The target is a family 16 glycosyl hydrolase from Micrococcaceae, possibly a single domain of the full protein.

Target sequence: MRTSDRDPKYHPVLILWPNNNTSPNCAEIDYAEGTSDTSKIKFFLHYACSGSNFQTQRAQTIDTTQWHNYAVQWTPSGITGYIDGVPWFTDTDPAHQPTAGMHQTIQLDWFPDGTATKPSQMQVDWVRVYA

The starting design is a 93-residue minibinder: RRFRVYFDSPFTVRFNAEKVSDSDESVYLATVQYTYGGKTITVSRALPLPSSQVLVEFEFEVDDDGELRRYRVHIFFDARGDRLRISMYIEEI

The two are predicted to dock like this:
């Protein structure tokens, strides 16, 4: 994946999303998410629908305008996130693990705030999924 | 199941959201441009605020090194008062 020099209001996301669009614990694996800080990429693991302990996250400084390989391994032993083959996120807490099957999703969010938004683009070259 | 989705060109997702009406309702035009197998597909939907949801589904075939592979594309447009979301997934069928 790469982006243009994006507006901070555009958030590109690579996701493992629950099959059938439902999860009892609101499970979601955002294995690459651009936020308002365009100098960084984030990993979010969502595991609860409510409360203050509903997700864990990590941030990495990276030039998102360059092509990078974002990957995630989800196994019975836990979740590991990779950038260009280098691990940068790990969660092995059994309470945080998704309990349903998941599929890869490409997402872009726009958060309008009444100000002008710069034209922005995300690009994905390829997706590979292994079960 | 094992599946691979290969793009022979950069897969580009472009969002353009514009207010299309001076009426009492705020309406946004959301556009997804998708390129696969040298073909460009453009999907646009009008999304009224404060809430609208649209699902677009279609199928396509590609020749992957002498193998015909068939795919279903799912595009979900979700407009809520403070956020416009476009999500897309591709499954082999």
């Amino acid at each position: 994946m790469r982006t243009s020099d994006r507006d901070p209001k555009y958030h590109p996301v690579l996701i493992l999303w629950p099959n059938n669009n439902t999860s009892p614990n609101c499970a979601e694996i955002d294995y690459a998410e651009g936020t308002s800080d365009t100098s960084k990429i984030k990993f979010f693991l969502h595991y609860a629908c409510s409360g203050s302990n509903f997700q864990t996250q990590r941030a990495q400084t990276i030039d998102t305008t360059q092509w990078h390989n974002y990957a995630v391994q989800w196994t019975p032993s836990g979740i590991t996130g990779y950038i260009d083959g280098v691990p940068w996120f790990t969660d092995t807490d059994p309470a945080h693990q998704p309990t349903a099957g998941m599929h890869q999703t490409i997402q872009l969010d726009w958060f309008p705030d009444g100000t002008a938004t710069k034209p922005s683009q995300m690009q994905v070259d390829w997706v590979r999924v292994y079960a | 199941r094992r599946f691979r989705v290969y793009f022979d060109s950069p897969f580009t997702v472009r969002f353009n959201a514009e207010k299309v009406s001076d009426s009492d309702e705020s309406v946004y035009l959301a556009t997804v441009q998708y390129t696969y197998g040298g073909k460009t597909i453009t999907v646009s939907r009008a999304l009224p605020l404060p809430s609208s949801q649209v699902l677009v589904e279609f199928e396509f075939e590609v020749d992957d090194d002498g193998e015909l592979r068939r795919y279903r594309v799912h595009i979900f447009f979700d407009a809520r008062g403070d956020r416009l979301r476009i999500s897309m997934y591709i499954e082999e069928i």

The site consists mainly of two stretches of the target, H103 to P112 and S120 to A131, both largely β-strand. Binder strand 7 pairs with the first, while strands 1 and 2 run along the second. Residues numbered above 100 are the target's, and all others are the binder's unless stated. Every structure and outcome here is computed, and none has been measured.

## Variant 1: D82G and Y89D

D82G with Y89D is predicted to weaken binding. Loop residue 82 makes little contact in either form. On strand 7, Y89 rests against H103, whereas aspartate hydrogen-bonds to T105 instead. Losing the aromatic contact may contribute, as may the loss of the V13 backbone bond to M122.

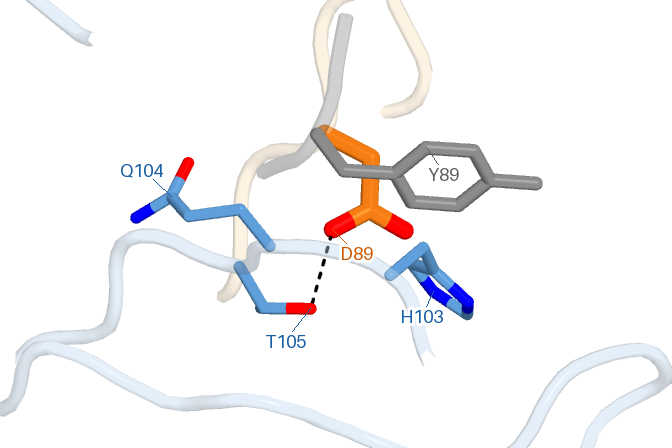
Y89D near target H103, Q104 and T105, with the old side chain gray, the new one orange and target residues blue. Here and below, any dashes link polar atoms that lie close in one sampled model; the description keeps to bonds found in a majority of the models.

## Variant 2: F3S and D82W

Together, F3S and D82W are predicted to be harmless but no help, so the starting design is kept. On strand 1, serine trades the phenylalanine's contact with V129 for one with Y130. Tryptophan at 82 only grazes P112, so its large ring adds little to the interface.

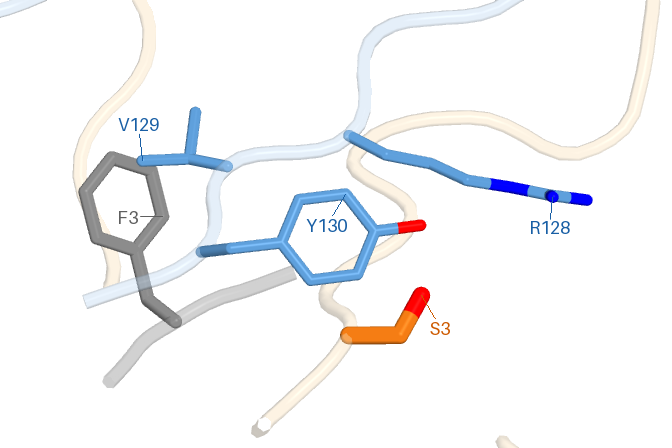
F3S near target R128, V129 and Y130, with the old binder laid onto the new pose.

## Variant 3: F15H and S87Y

The calculation disfavors F15H with S87Y. On strand 2, histidine keeps the L108 contact and reaches I106, but the backbone bond to target Y10 is lost. Tyrosine at 87 lies against Q107, which serine hardly touches. A polar imidazole may suit the two aliphatic residues poorly, though neither substitution is isolated.

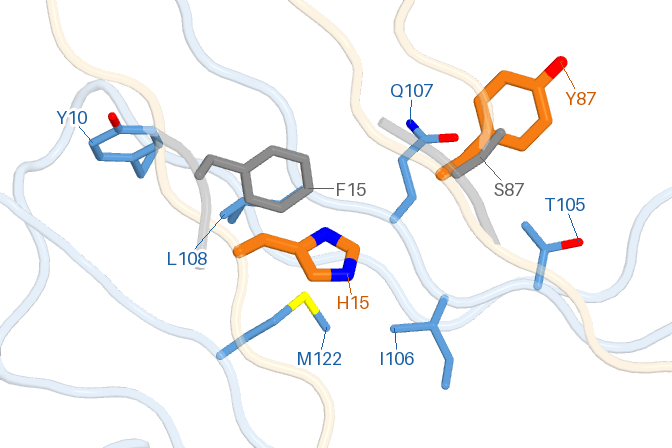
F15H and S87Y with target Y10, I106, Q107 and L108.

## Variant 4: R4D and F11I

R4D with F11I is predicted to strengthen binding, and both are carried forward. On strand 1, R4 puts a positive charge near R128, and aspartate replaces this likely repulsion with a salt bridge. Y6 also gains a hydrogen bond to R128. On strand 2, isoleucine gives up contact with I106 but keeps the packing and backbone bond with V124. Either substitution could account for the gain.

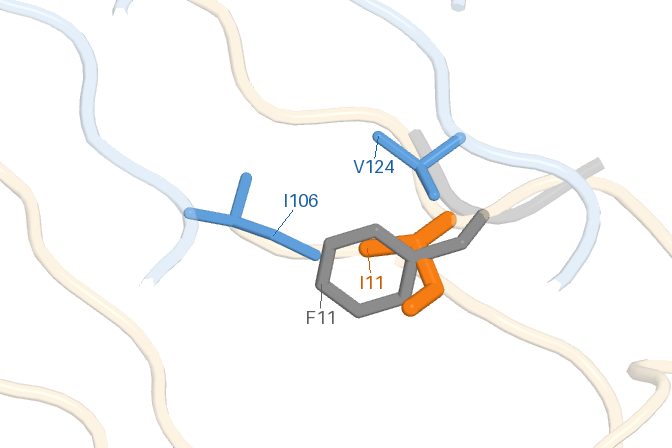
F11I beside target I106 and V124.

## Variant 5: V13I

V13I is favored by the calculation and joins the best design so far. Valine on strand 2 already touches L108 and M122 and pairs with the M122 backbone. Isoleucine keeps these contacts and extends to I106, so its extra carbon probably fills the hydrophobic patch more completely.

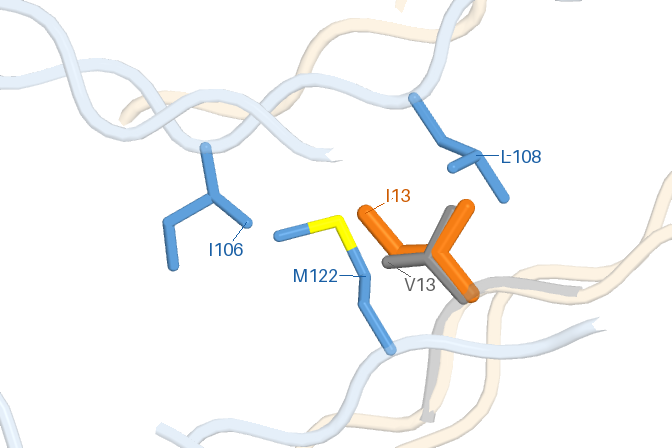
V13I among target I106, L108 and M122.

## Variant 6: L47H and R85H

L47H with R85H is predicted to weaken binding greatly. On strand 4, leucine packs against W110, while histidine finds no stable partner. On strand 7, R85 forms a salt bridge with D109 and a hydrogen bond to Q107. The shorter, mostly neutral histidine still touches both but has only a hydrogen bond to D109. Both the hydrophobic and the ionic loss may matter.

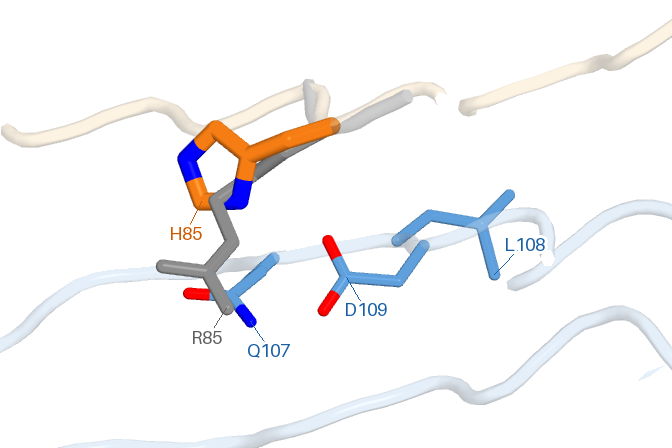
R85H near target Q107, L108 and D109.

## Variant 7: S87P and Y89D

The pair S87P and Y89D is strongly disfavored by the calculation. Proline still touches Q107, but it lacks a backbone NH and may distort strand 7. Aspartate at 89 again exchanges aromatic packing, here on H103 and T105, for a hydrogen bond to T105.

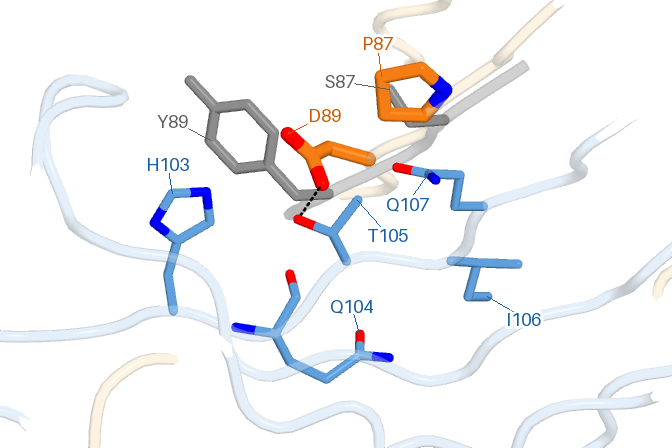
S87P and Y89D along target H103 to Q107.

## Variant 8: F15V

F15V is predicted to be harmful. Valine retains contact with target Y10 and L108 and the backbone bond to S120, but no longer reaches W110. Together with the histidine result, this suggests that position 15 needs a large nonpolar side chain.

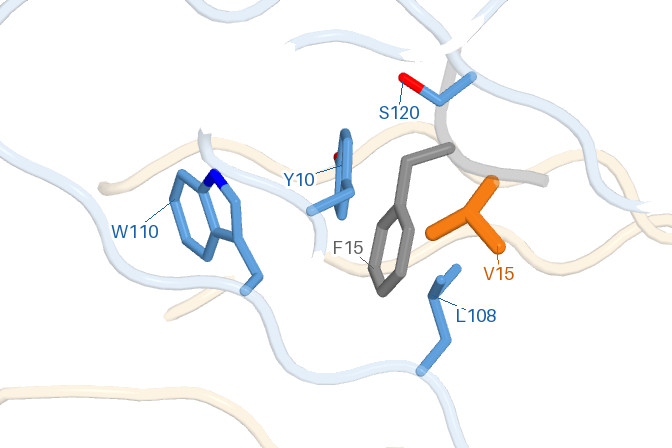
F15V with target Y10, L108, W110 and S120.

## Variant 9: F7I and P10R

Combining F7I and P10R is predicted to weaken binding. Residue 7, on strand 1, loses its backbone bond to D125 and has no lasting contact left. In the following loop, P10 sits against target W67, Q123 and D125, whereas arginine touches only D125. The binder shifts and the D4 salt bridge to R128 breaks, so the cost may extend beyond the substituted positions.

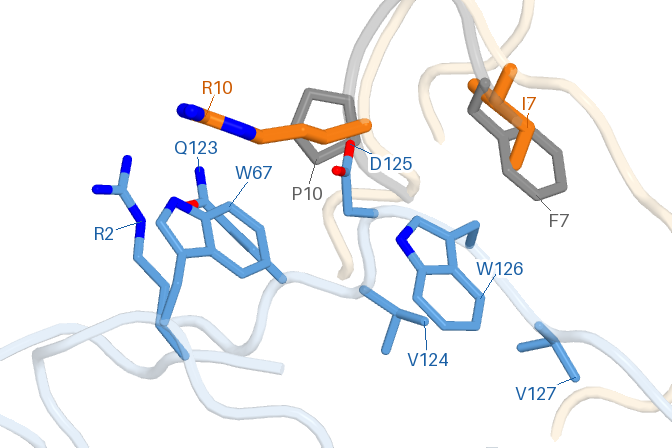
F7I and P10R near target W67 and Q123 to V127.

## Variant 10: Y6M and I86Q

Y6M with I86Q is predicted to be very harmful. Y6 packs against W126 and hydrogen-bonds to R128, while methionine, with neither ring nor hydroxyl, only brushes R128. Glutamine at 86 keeps the backbone bond to L108, but may fit poorly as a polar group beside this hydrophobic residue.

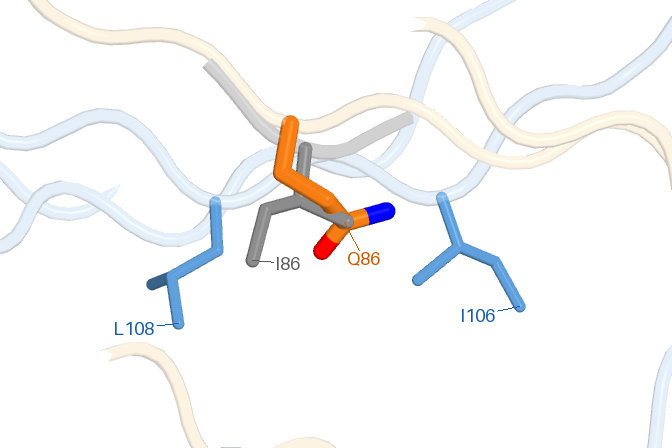
I86Q near target I106 and L108.

## Variant 11: R2F

The calculation disfavors R2F, near the start of strand 1. Arginine and phenylalanine both lie against Y130, and F7 and F15 gain contacts elsewhere. The contacts do not explain this result.

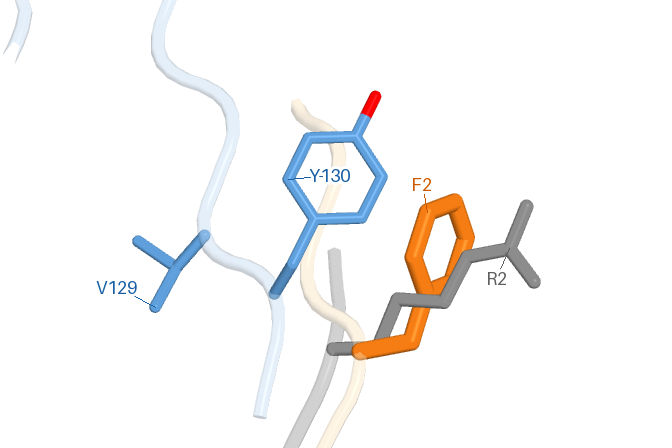
R2F beside target V129 and Y130.

## Variant 12: I11F

I11F, which restores the starting residue, is predicted to weaken binding. Isoleucine packs on V124 and pairs with its backbone, whereas phenylalanine now scarcely reaches it. The Y6 bond to R128 and the R1 backbone bond to A131 also disappear. Phenylalanine does pair with V124 in the starting design, so the advantage of the smaller, β-branched residue may depend on its neighbors, which now include I13.

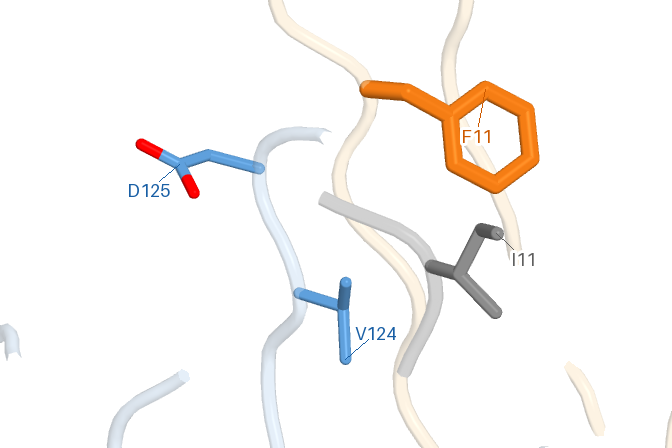
I11F near target V124 and D125, with the old binder laid onto the new pose.

## Variant 13: V5L and R14L

V5L with R14L is predicted to be helpful, and both enter the best design so far. Residue 5 keeps its backbone bond to V127, and residue 14 still lies against Q121. The one new contact is F7 packing on D125. The contacts change too little to explain the gain or assign it to either leucine.

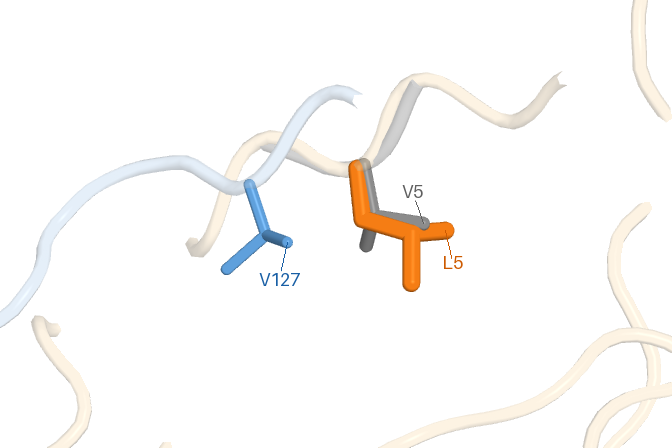
V5L beside target V127.

## Variant 14: F3P and F7I

F3P with F7I is disfavored by the calculation. F3 packs on V127 and V129 and pairs with the V129 backbone, while proline touches only Y130. Strand 1 appears to slip out of register: residue 7 pairs with V127 instead of D125, and D4 pairs with V129, losing its salt bridge to R128. The new backbone bonds apparently do not compensate.

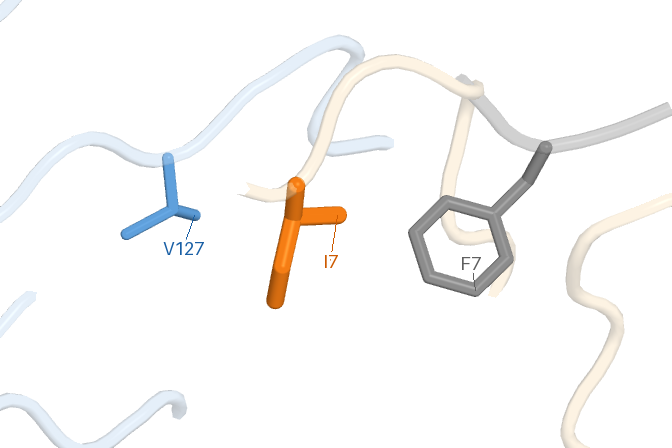
F7I beside target V127, with the old binder laid onto the new pose.

## Variant 15: S87P

On its own, S87P is predicted to be harmful. Serine in the best design so far hydrogen-bonds to Q107, whereas proline merely rests against it, and the distant D4 salt bridge is also lost. Proline probably suits this paired strand poorly, which could explain part of the result for variant 7.

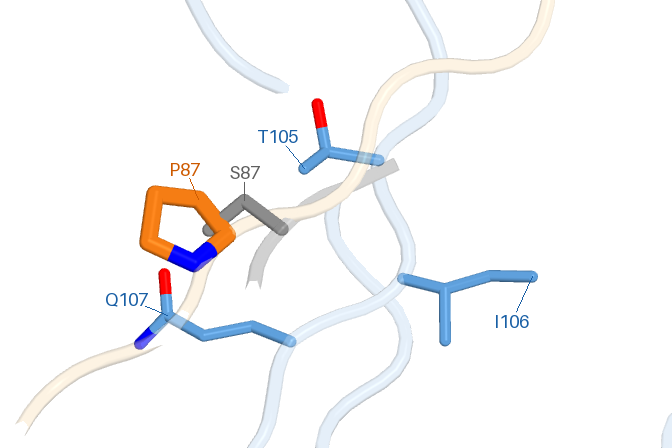
S87P near target T105, I106 and Q107.

## Variant 16: F7I and M88I

F7I with M88I is predicted to weaken binding sharply. Residue 7 loses its packing and backbone bond with D125, and neighboring Y6 loses both W126 and R128. On strand 7, residue 88 keeps its backbone bond to I106. Every variant containing F7I disrupts strand 1 and is disfavored, but each carries a second substitution, so the evidence against it is indirect.

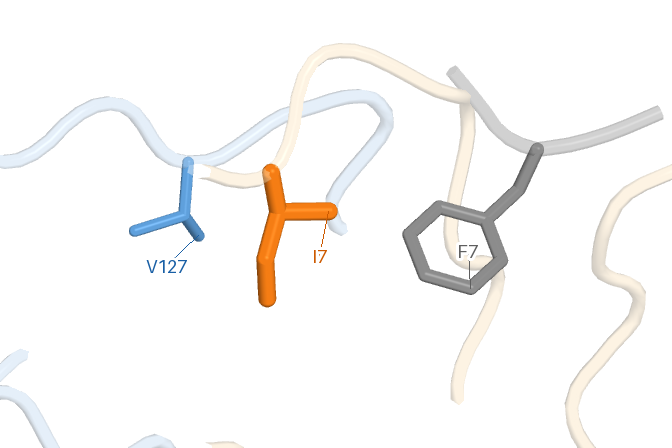
F7I near target V127, with the old binder laid onto the new pose.

## What the predictions favor

The best design overall is variant 13, which carries R4D, V5L, F11I, V13I and R14L. Its interface is modelled with confidence, and the calculation favors it far above the starting design.

Final sequence: RRFDLYFDSPITILFNAEKVSDSDESVYLATVQYTYGGKTITVSRALPLPSSQVLVEFEFEVDDDGELRRYRVHIFFDARGDRLRISMYIEEI

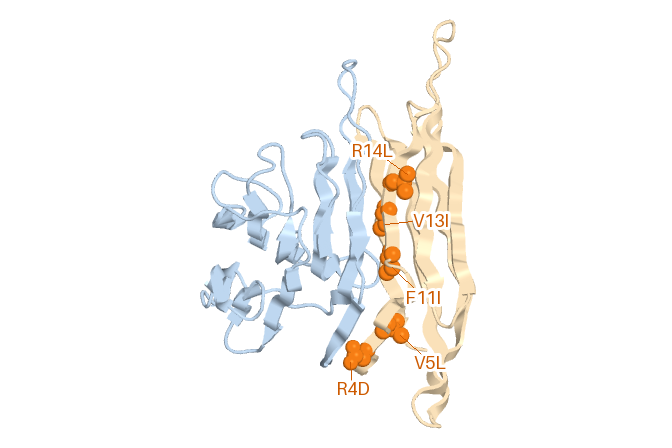
The final complex, with the target pale blue, the binder pale orange and side chains that differ from the start as orange spheres.

The predictions favor a binder that pairs with both target stretches through backbone hydrogen bonds, from positions 1, 3, 5, 7, 11 and 13 on one side and 84, 86 and 88 on the other. The clearest side-chain preferences are on strand 2: isoleucine at 11 against V124, isoleucine at 13 across I106, L108 and M122, and phenylalanine at 15 reaching W110. Arginine is also preferred to phenylalanine at 2, and serine to proline at 87.

Paired substitutions give less direct support for complementary charges, with aspartate at 4 facing R128 and arginine at 85 facing D109. They likewise point to aromatic residues at 6, 7 and 89, proline in the loop at 10, and nonpolar residues at 47 and 86. The calculation argues against proline within the paired strands, a positive charge beside R128, and a smaller or more polar residue at 15.